The target is a PRC-barrel domain-containing protein from Bacteria division Kazan-3B-28.

Target sequence: MLKAISEVVGSRLVDLDKSQTIGEVVNWVVNPDDRRLSAVVVRVAGLFGKTMVVTTTDIIEYGPRMVVVKNQLSVVAPEEVAGMPKLLRSKFRLIGGRVETKSGRSLGQIEDIMFETTDSSLQKFYVKPSLLGLATRPDVIIGIDKVVRIEPRRIIVNDETGEPIAPAQTVTARV

Starting nanobody, numbered sequentially: QVQLQESGGGLVQPGGSLRLSCAASGTLFSRKLLGWYRQAPGKERELVASINFSNSTNYAESVEGRFTISRDNVKNTLYLQMNSLKPEDTAMYYCRDPLEESWGQGTQVTVSS

Predicted starting complex, target first:
Amino acid sequence: MLKAISEVVGSRLVDLDKSQTIGEVVNWVVNPDDRRLSAVVVRVAGLFGKTMVVTTTDIIEYGPRMVVVKNQLSVVAPEEVAGMPKLLRSKFRLIGGRVETKSGRSLGQIEDIMFETTDSSLQKFYVKPSLLGLATRPDVIIGIDKVVRIEPRRIIVNDETGEPIAPAQTVTARV
Amino acid sequence: QVQLQESGGGLVQPGGSLRLSCAASGTLFSRKLLGWYRQAPGKERELVASINFSNSTNYAESVEGRFTISRDNVKNTLYLQMNSLKPEDTAMYYCRDPLEESWGQGTQVTVSS
């Protein structure tokens, strides 16, 4: 099932065994090399000021405004997860990041990202074209197959990405 | 908020069956994570069965193969069909939406000869 990352932030963190809310998702962590969500960053009652994470392998389910784990043991310090401190220091901020082709053409900014909930793989980038001084284009959806590289504040896509789609060629299309 | 009302408990002999019901007011049960929990005297509450947004089900090992959780979206009702009941199934049974703050009164199931 595809889910938007924007729906995950602000979700309640739910302990299934105790049927109770134990915290809130405040951020996410991406691994740019395997193109998956690695974890969510959570705030848990009683752990104020500490960065805590839940790895995506410990997430049972993504619901409407909720993330479900079996129990509170799934909430761990980043140091307990191999490579997690390094990913956190990379300070990825893909939402609002730039979308550029390999040749440097700008396609706009990432508005949202869809991922597959069963394997946490990134699937689609929703891109809002720039409004500054240029004729606007419709929002575009860029599949992960077009992505060459994921960087902290941008993604690089193949040069053919974002070329005009024939359906708007001013042929007198009906509906 | 959703208010959940459990019913269908009772006294039954070992090997018997019961069907618990959970009715909701105020919202539809479709596309919700819902569960049945139980608490025997002197024990902690435990998850018995859950049903997720895609109707995938999960069961405690102690009840798997004997209990069936289901949802009727027309009647807006959650069910627990309990077959082959054993004395250790004796408990207060609760229907839950984990986003709710409070537990209901539950429905008592007693399995004795």

All structures and outcomes here are computed predictions, untested by experiment.

What does P98->A/L99->F do to the starting binder? In CDR3, P98 contacts target V14 and S19, and L99 contacts target R12 and M66.

Prediction: The mutant is predicted to bind far worse, with no reliable pose. Lost proline rigidity or added bulk could be responsible.

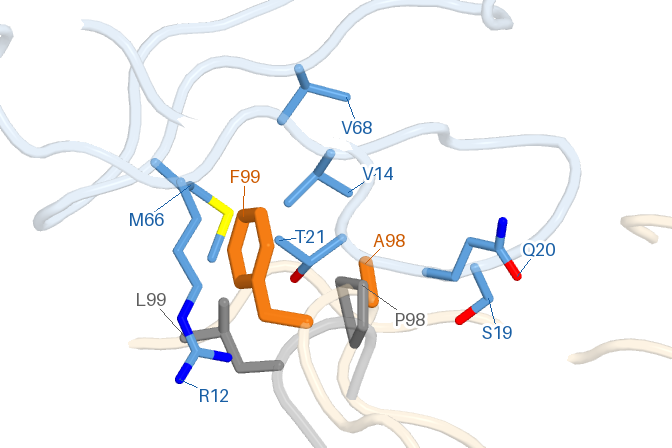
P98->A/L99->F overlaid on the earlier pose near target R12, V14, S19 and M66, with old side chains gray, new ones orange and target residues blue. Each close-up shows one of several predicted models, with close polar atoms joined by dashes; the text goes by what most predictions agree on, which may be fewer bonds.

How does S50->L/R96->Y fare? S50 in CDR2 grazes target L16, while R96 in CDR3 hydrogen-bonds to the backbone and side chain of target S19.

Prediction: The effect is strongly negative, leaving the pose uncertain. Tyrosine probably cannot reproduce arginine's bonds, though leucine may also crowd the site.

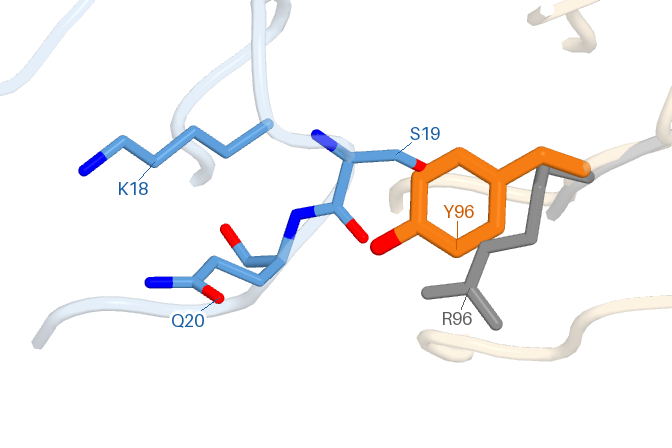
R96->Y overlaid on the earlier pose near target K18, S19 and Q20.

What follows from N52->L, at a CDR2 position lying against target E61?

Prediction: The modelled interface improves, making this the running best. Leucine keeps the contact and binder S54 gains hydrogen bonds to target E61, although binder L33 leaves target M66. Leucine may suit the glutamate's nonpolar stem while leaving its carboxylate available.

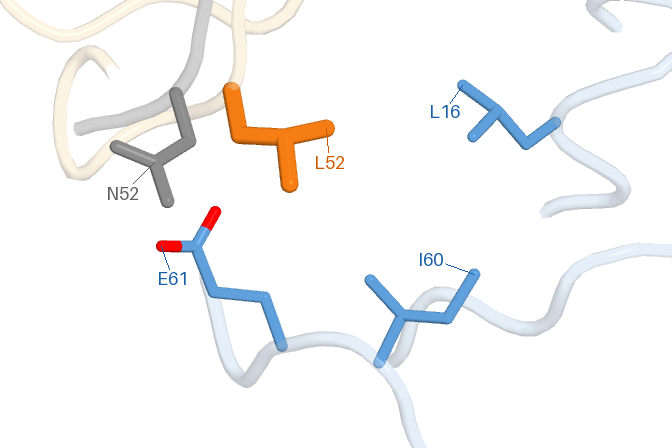
N52->L beside target L16, I60 and E61.

What about S50->A/L99->Q? Binder S50 skims target L16, and binder L99 touches target R12 and M66.

Prediction: The mutant is predicted to bind better, and both substitutions are kept. Binder A50 and N58 now rest against target L16, Q99 retains target M66, and binder P98 gains a backbone hydrogen bond to target R12. Alanine plausibly suits the hydrophobic neighbour, but neither substitution is isolated.

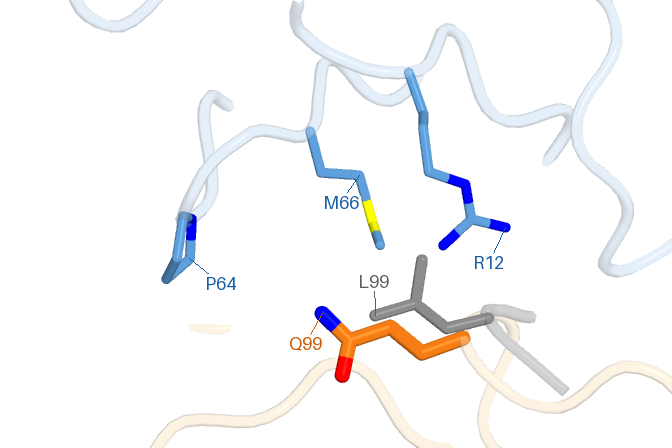
L99->Q beside target R12, P64 and M66.

How does the running best respond to L33->R/L52->R? L33 in CDR1 meets target L16 and V68, while binder L52 now only brushes target I60 and E61.

Prediction: The modelled interface deteriorates sharply, and no dependable pose emerges. Burying a charge at position 33 is a likely cost, though R52 may contribute.

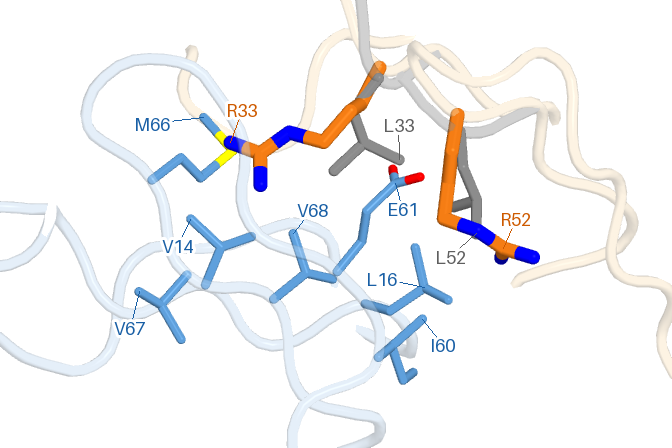
L33->R/L52->R overlaid on the earlier pose near target L16, I60, E61 and V68.

What happens with F53->W/Q99->F? F53 in CDR2 covers target E61, G63, P64 and M66, with a backbone hydrogen bond to E61. Binder Q99 touches target M66.

Prediction: The effect is negative. W53 reaches target M1 but loses its packing against E61 and M66, while F99 adds target R12. The larger ring at 53 may fit less well, though the paired change obscures the cause.

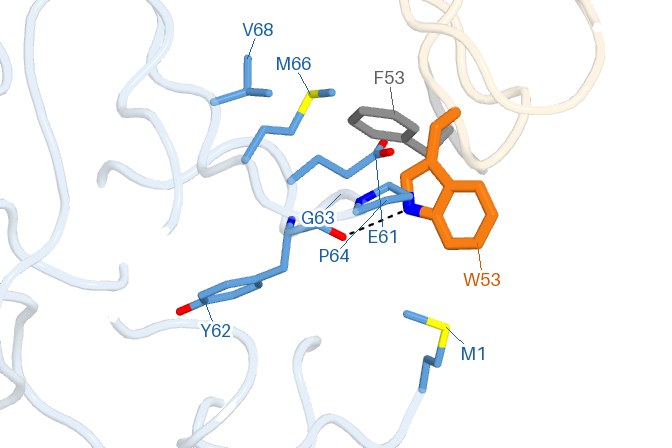
F53->W beside target M1, E61, G63, P64 and M66.

What does F53->Y/R96->P do? Binder F53 spans target E61, G63, P64 and M66, and binder R96 hydrogen-bonds to target S19.

Prediction: This mutant is predicted to bind worse. Y53 preserves the ring's contacts, but P96 hardly reaches target S19. Proline cannot donate hydrogen bonds, which probably matters, and new bonds from binder E101 to target T21 do not compensate.

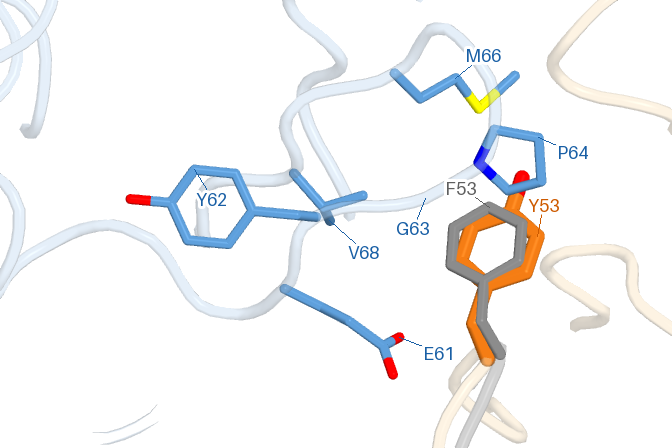
F53->Y beside target E61, G63, P64 and M66.

What is the effect of L28->S/P98->A? L28 in CDR1 has no lasting target contact. Binder P98 touches target V14, S19 and M66, and its backbone hydrogen-bonds to target R12.

Prediction: The effect is positive, giving a new running best. A98 keeps only the backbone bond, and S28 stays clear of the target. Elsewhere, binder L33 regains target M66, F53 meets target Y62, and S56 hydrogen-bonds to target E61. The binder may settle differently, though neither substitution can be credited alone. Evidently A98 is tolerated here, unlike in the first mutant.

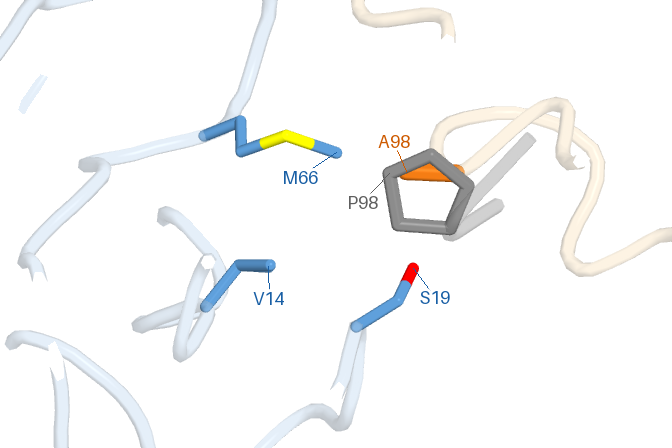
P98->A beside target V14, S19 and M66.

How does L52->V compare, given that binder L52 rests against target E61?

Prediction: The modelled interface deteriorates. Valine keeps that contact, but hydrogen bonds from binder S56 to target E61 and binder N58 to target K70 disappear. The shorter, beta-branched side chain may shift CDR2.

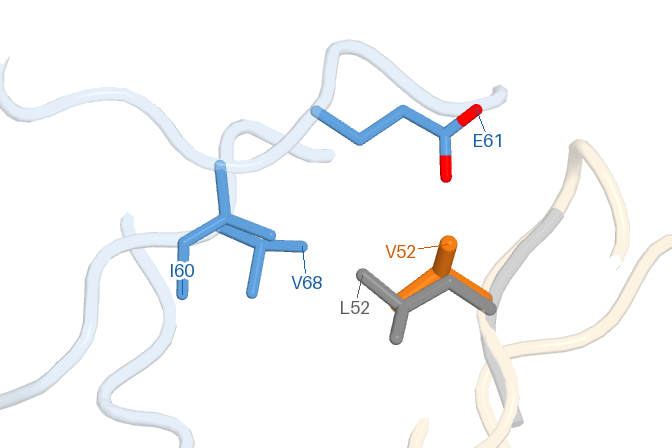
L52->V beside target I60, E61 and V68.

What comes of R31->L/N58->S? R31 in CDR1 grazes target M1, while N58 in CDR2 contacts target L16 and hydrogen-bonds to target K70.

Prediction: Modelled binding is essentially unchanged, and the running best stands. L31 skims target P64, and S58 only brushes target L16. The lost bond to K70 appears dispensable.

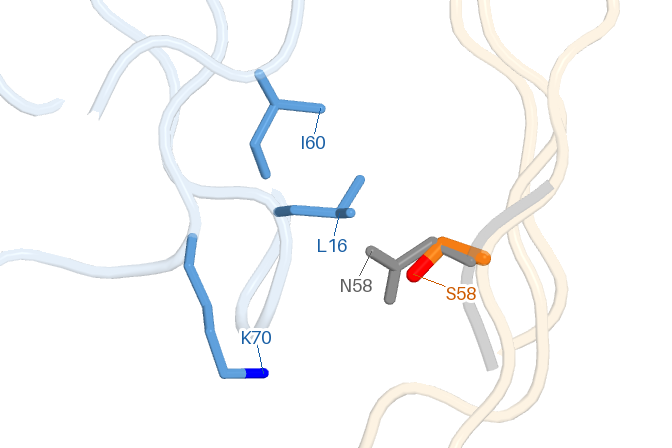
N58->S beside target L16, I60 and K70.

And R31->L/F53->R? Binder R31 lightly touches target M1, and binder F53 lies across target Y62, G63, P64 and M66.

Prediction: The mutant is predicted to bind worse. L31 makes no stable contact. R53 touches just target E61 and P64, and the side chains of binder S54 and S56 lose their bonds to E61. Arginine seems a poor replacement for a ring on this largely nonpolar surface.

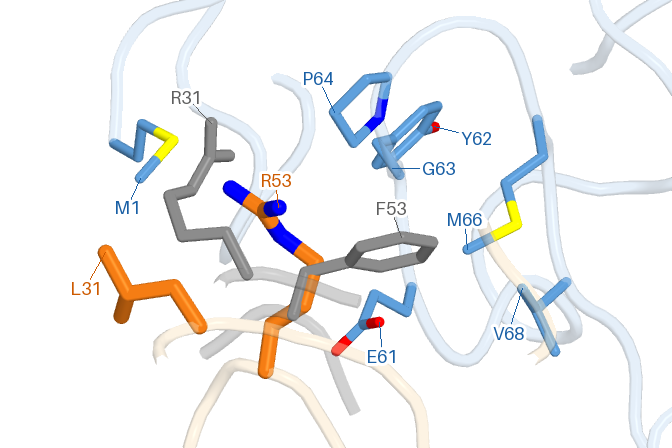
R31->L/F53->R near target M1, E61, P64 and M66.

What results from F53->Y/S54->V? Binder F53 covers target Y62, G63, P64 and M66, while S54 in CDR2 bonds to target E61 through both backbone and hydroxyl.

Prediction: The effect is negative. Y53 retains most ring contacts. V54 reaches target M1 but keeps only its backbone bond to E61, and binder S56 loses its bond too. The missing hydroxyl is a plausible cause, though tyrosine may share responsibility.

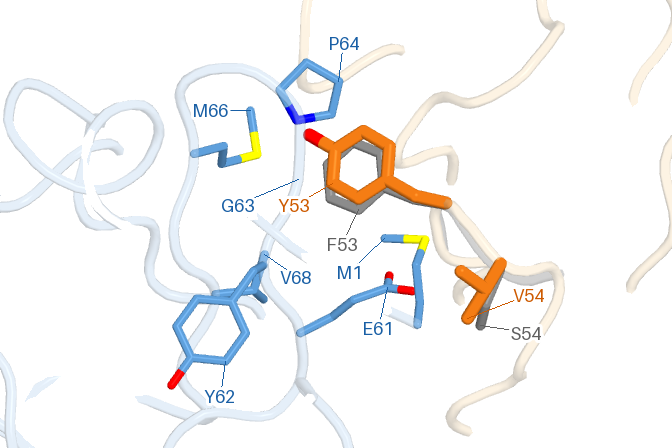
F53->Y/S54->V near target M1, E61, P64 and M66.

How does A50->V/L52->K perform? Binder A50 sits against target L16, and binder L52 against target E61.

Prediction: The modelled interface deteriorates. Both contacts persist, but lysine forms no salt bridge. Binder L47 leaves target L16, and bonds from binder S56 and N58 vanish. Either larger side chain may displace its neighbours.

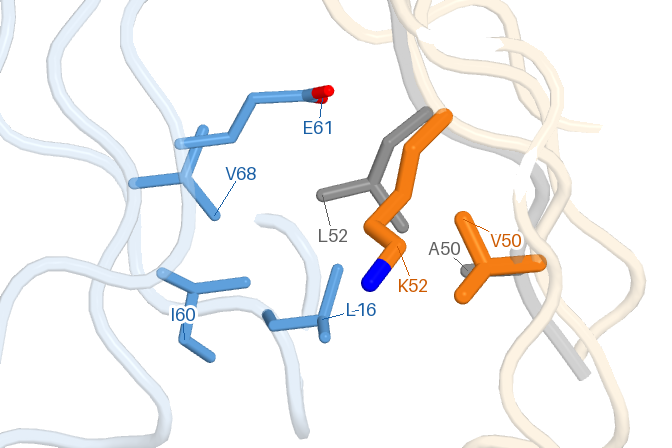
A50->V/L52->K near target L16, I60 and E61.

What does L52->R/R96->Y bring? Binder L52 contacts target E61, and binder R96 hydrogen-bonds to target S19.

Prediction: The mutant is predicted to bind much worse. R52 forms a salt bridge with target E61, but Y96 touches target S19 without hydrogen-bonding, and binder A50 leaves target L16. The new charge pair apparently cannot offset these losses.

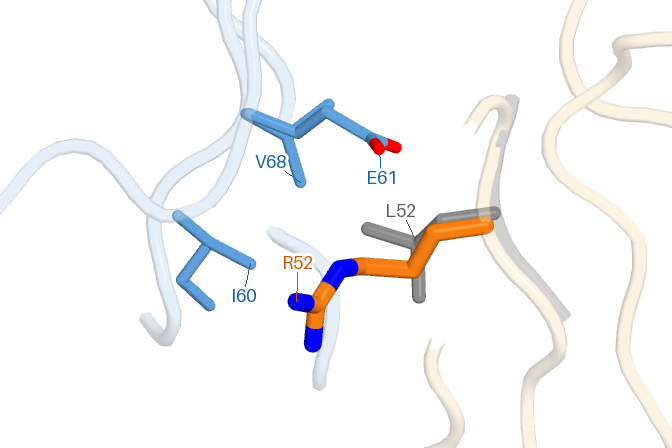
L52->R beside target I60, E61 and V68.

What does R31->L do alone, with binder R31 only skimming target M1?

Prediction: The effect is neutral, and leucine is not kept. It merely brushes target P64, so this position looks peripheral. That points to F53->R as the cost in their earlier pairing.

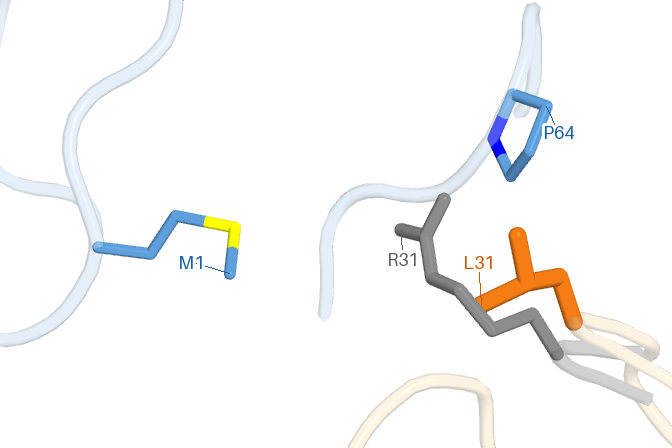
R31->L near target M1 and P64.

How does S54->N/E101->D fare? Binder S54 hydrogen-bonds to target E61, and E101 in CDR3 forms a salt bridge with target R12.

Prediction: The modelled interface deteriorates. N54 keeps the bonds to target E61, though binder S56 loses its own. D101 loses contact with the target, probably because aspartate is too short to reach R12.

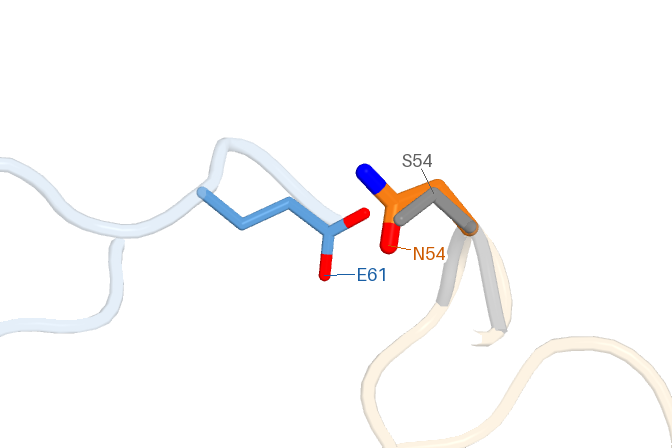
S54->N beside target E61.

The overall best carries L28->S/S50->A/N52->L/P98->A/L99->Q and is predicted to bind far better than the start, with a confidently modelled interface.

Final sequence: QVQLQESGGGLVQPGGSLRLSCAASGTSFSRKLLGWYRQAPGKERELVAAILFSNSTNYAESVEGRFTISRDNVKNTLYLQMNSLKPEDTAMYYCRDAQEESWGQGTQVTVSS

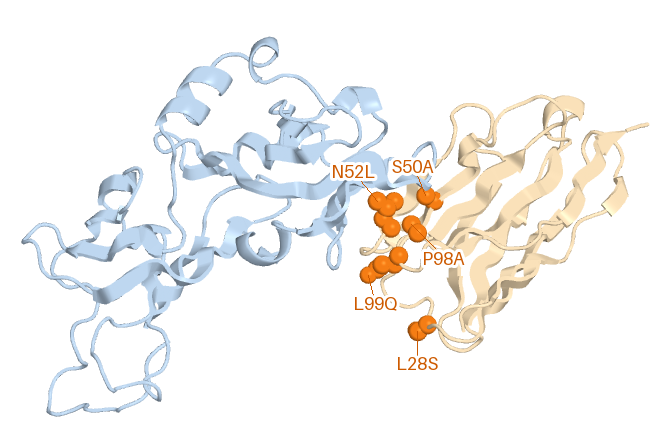
The final complex, with the target pale blue, the binder pale orange and side chains that differ from the start as orange spheres.

The predictions favor nonpolar cover for target L16, M66 and V68, supplied by binder L33, L47 and a small A50, with F53 across the target's Y62 to M66 stretch. Around target E61, they favor leucine at binder position 52 and serine hydrogen bonds from 54 and 56.

Target S19 is held by binder R96, flanked by framework Y37 and W103, and Y37 also bonds to the backbone of target L16. Target R12 pairs with the backbone of binder A98 and a full-length E101, while binder Q99 touches target M66. Binder positions 31 and 58 appear more tolerant.

The predictions argue against replacing binder R96 or F53, shortening L52 or E101, and placing positive charges at 33 or 52, although most of that evidence comes from paired substitutions.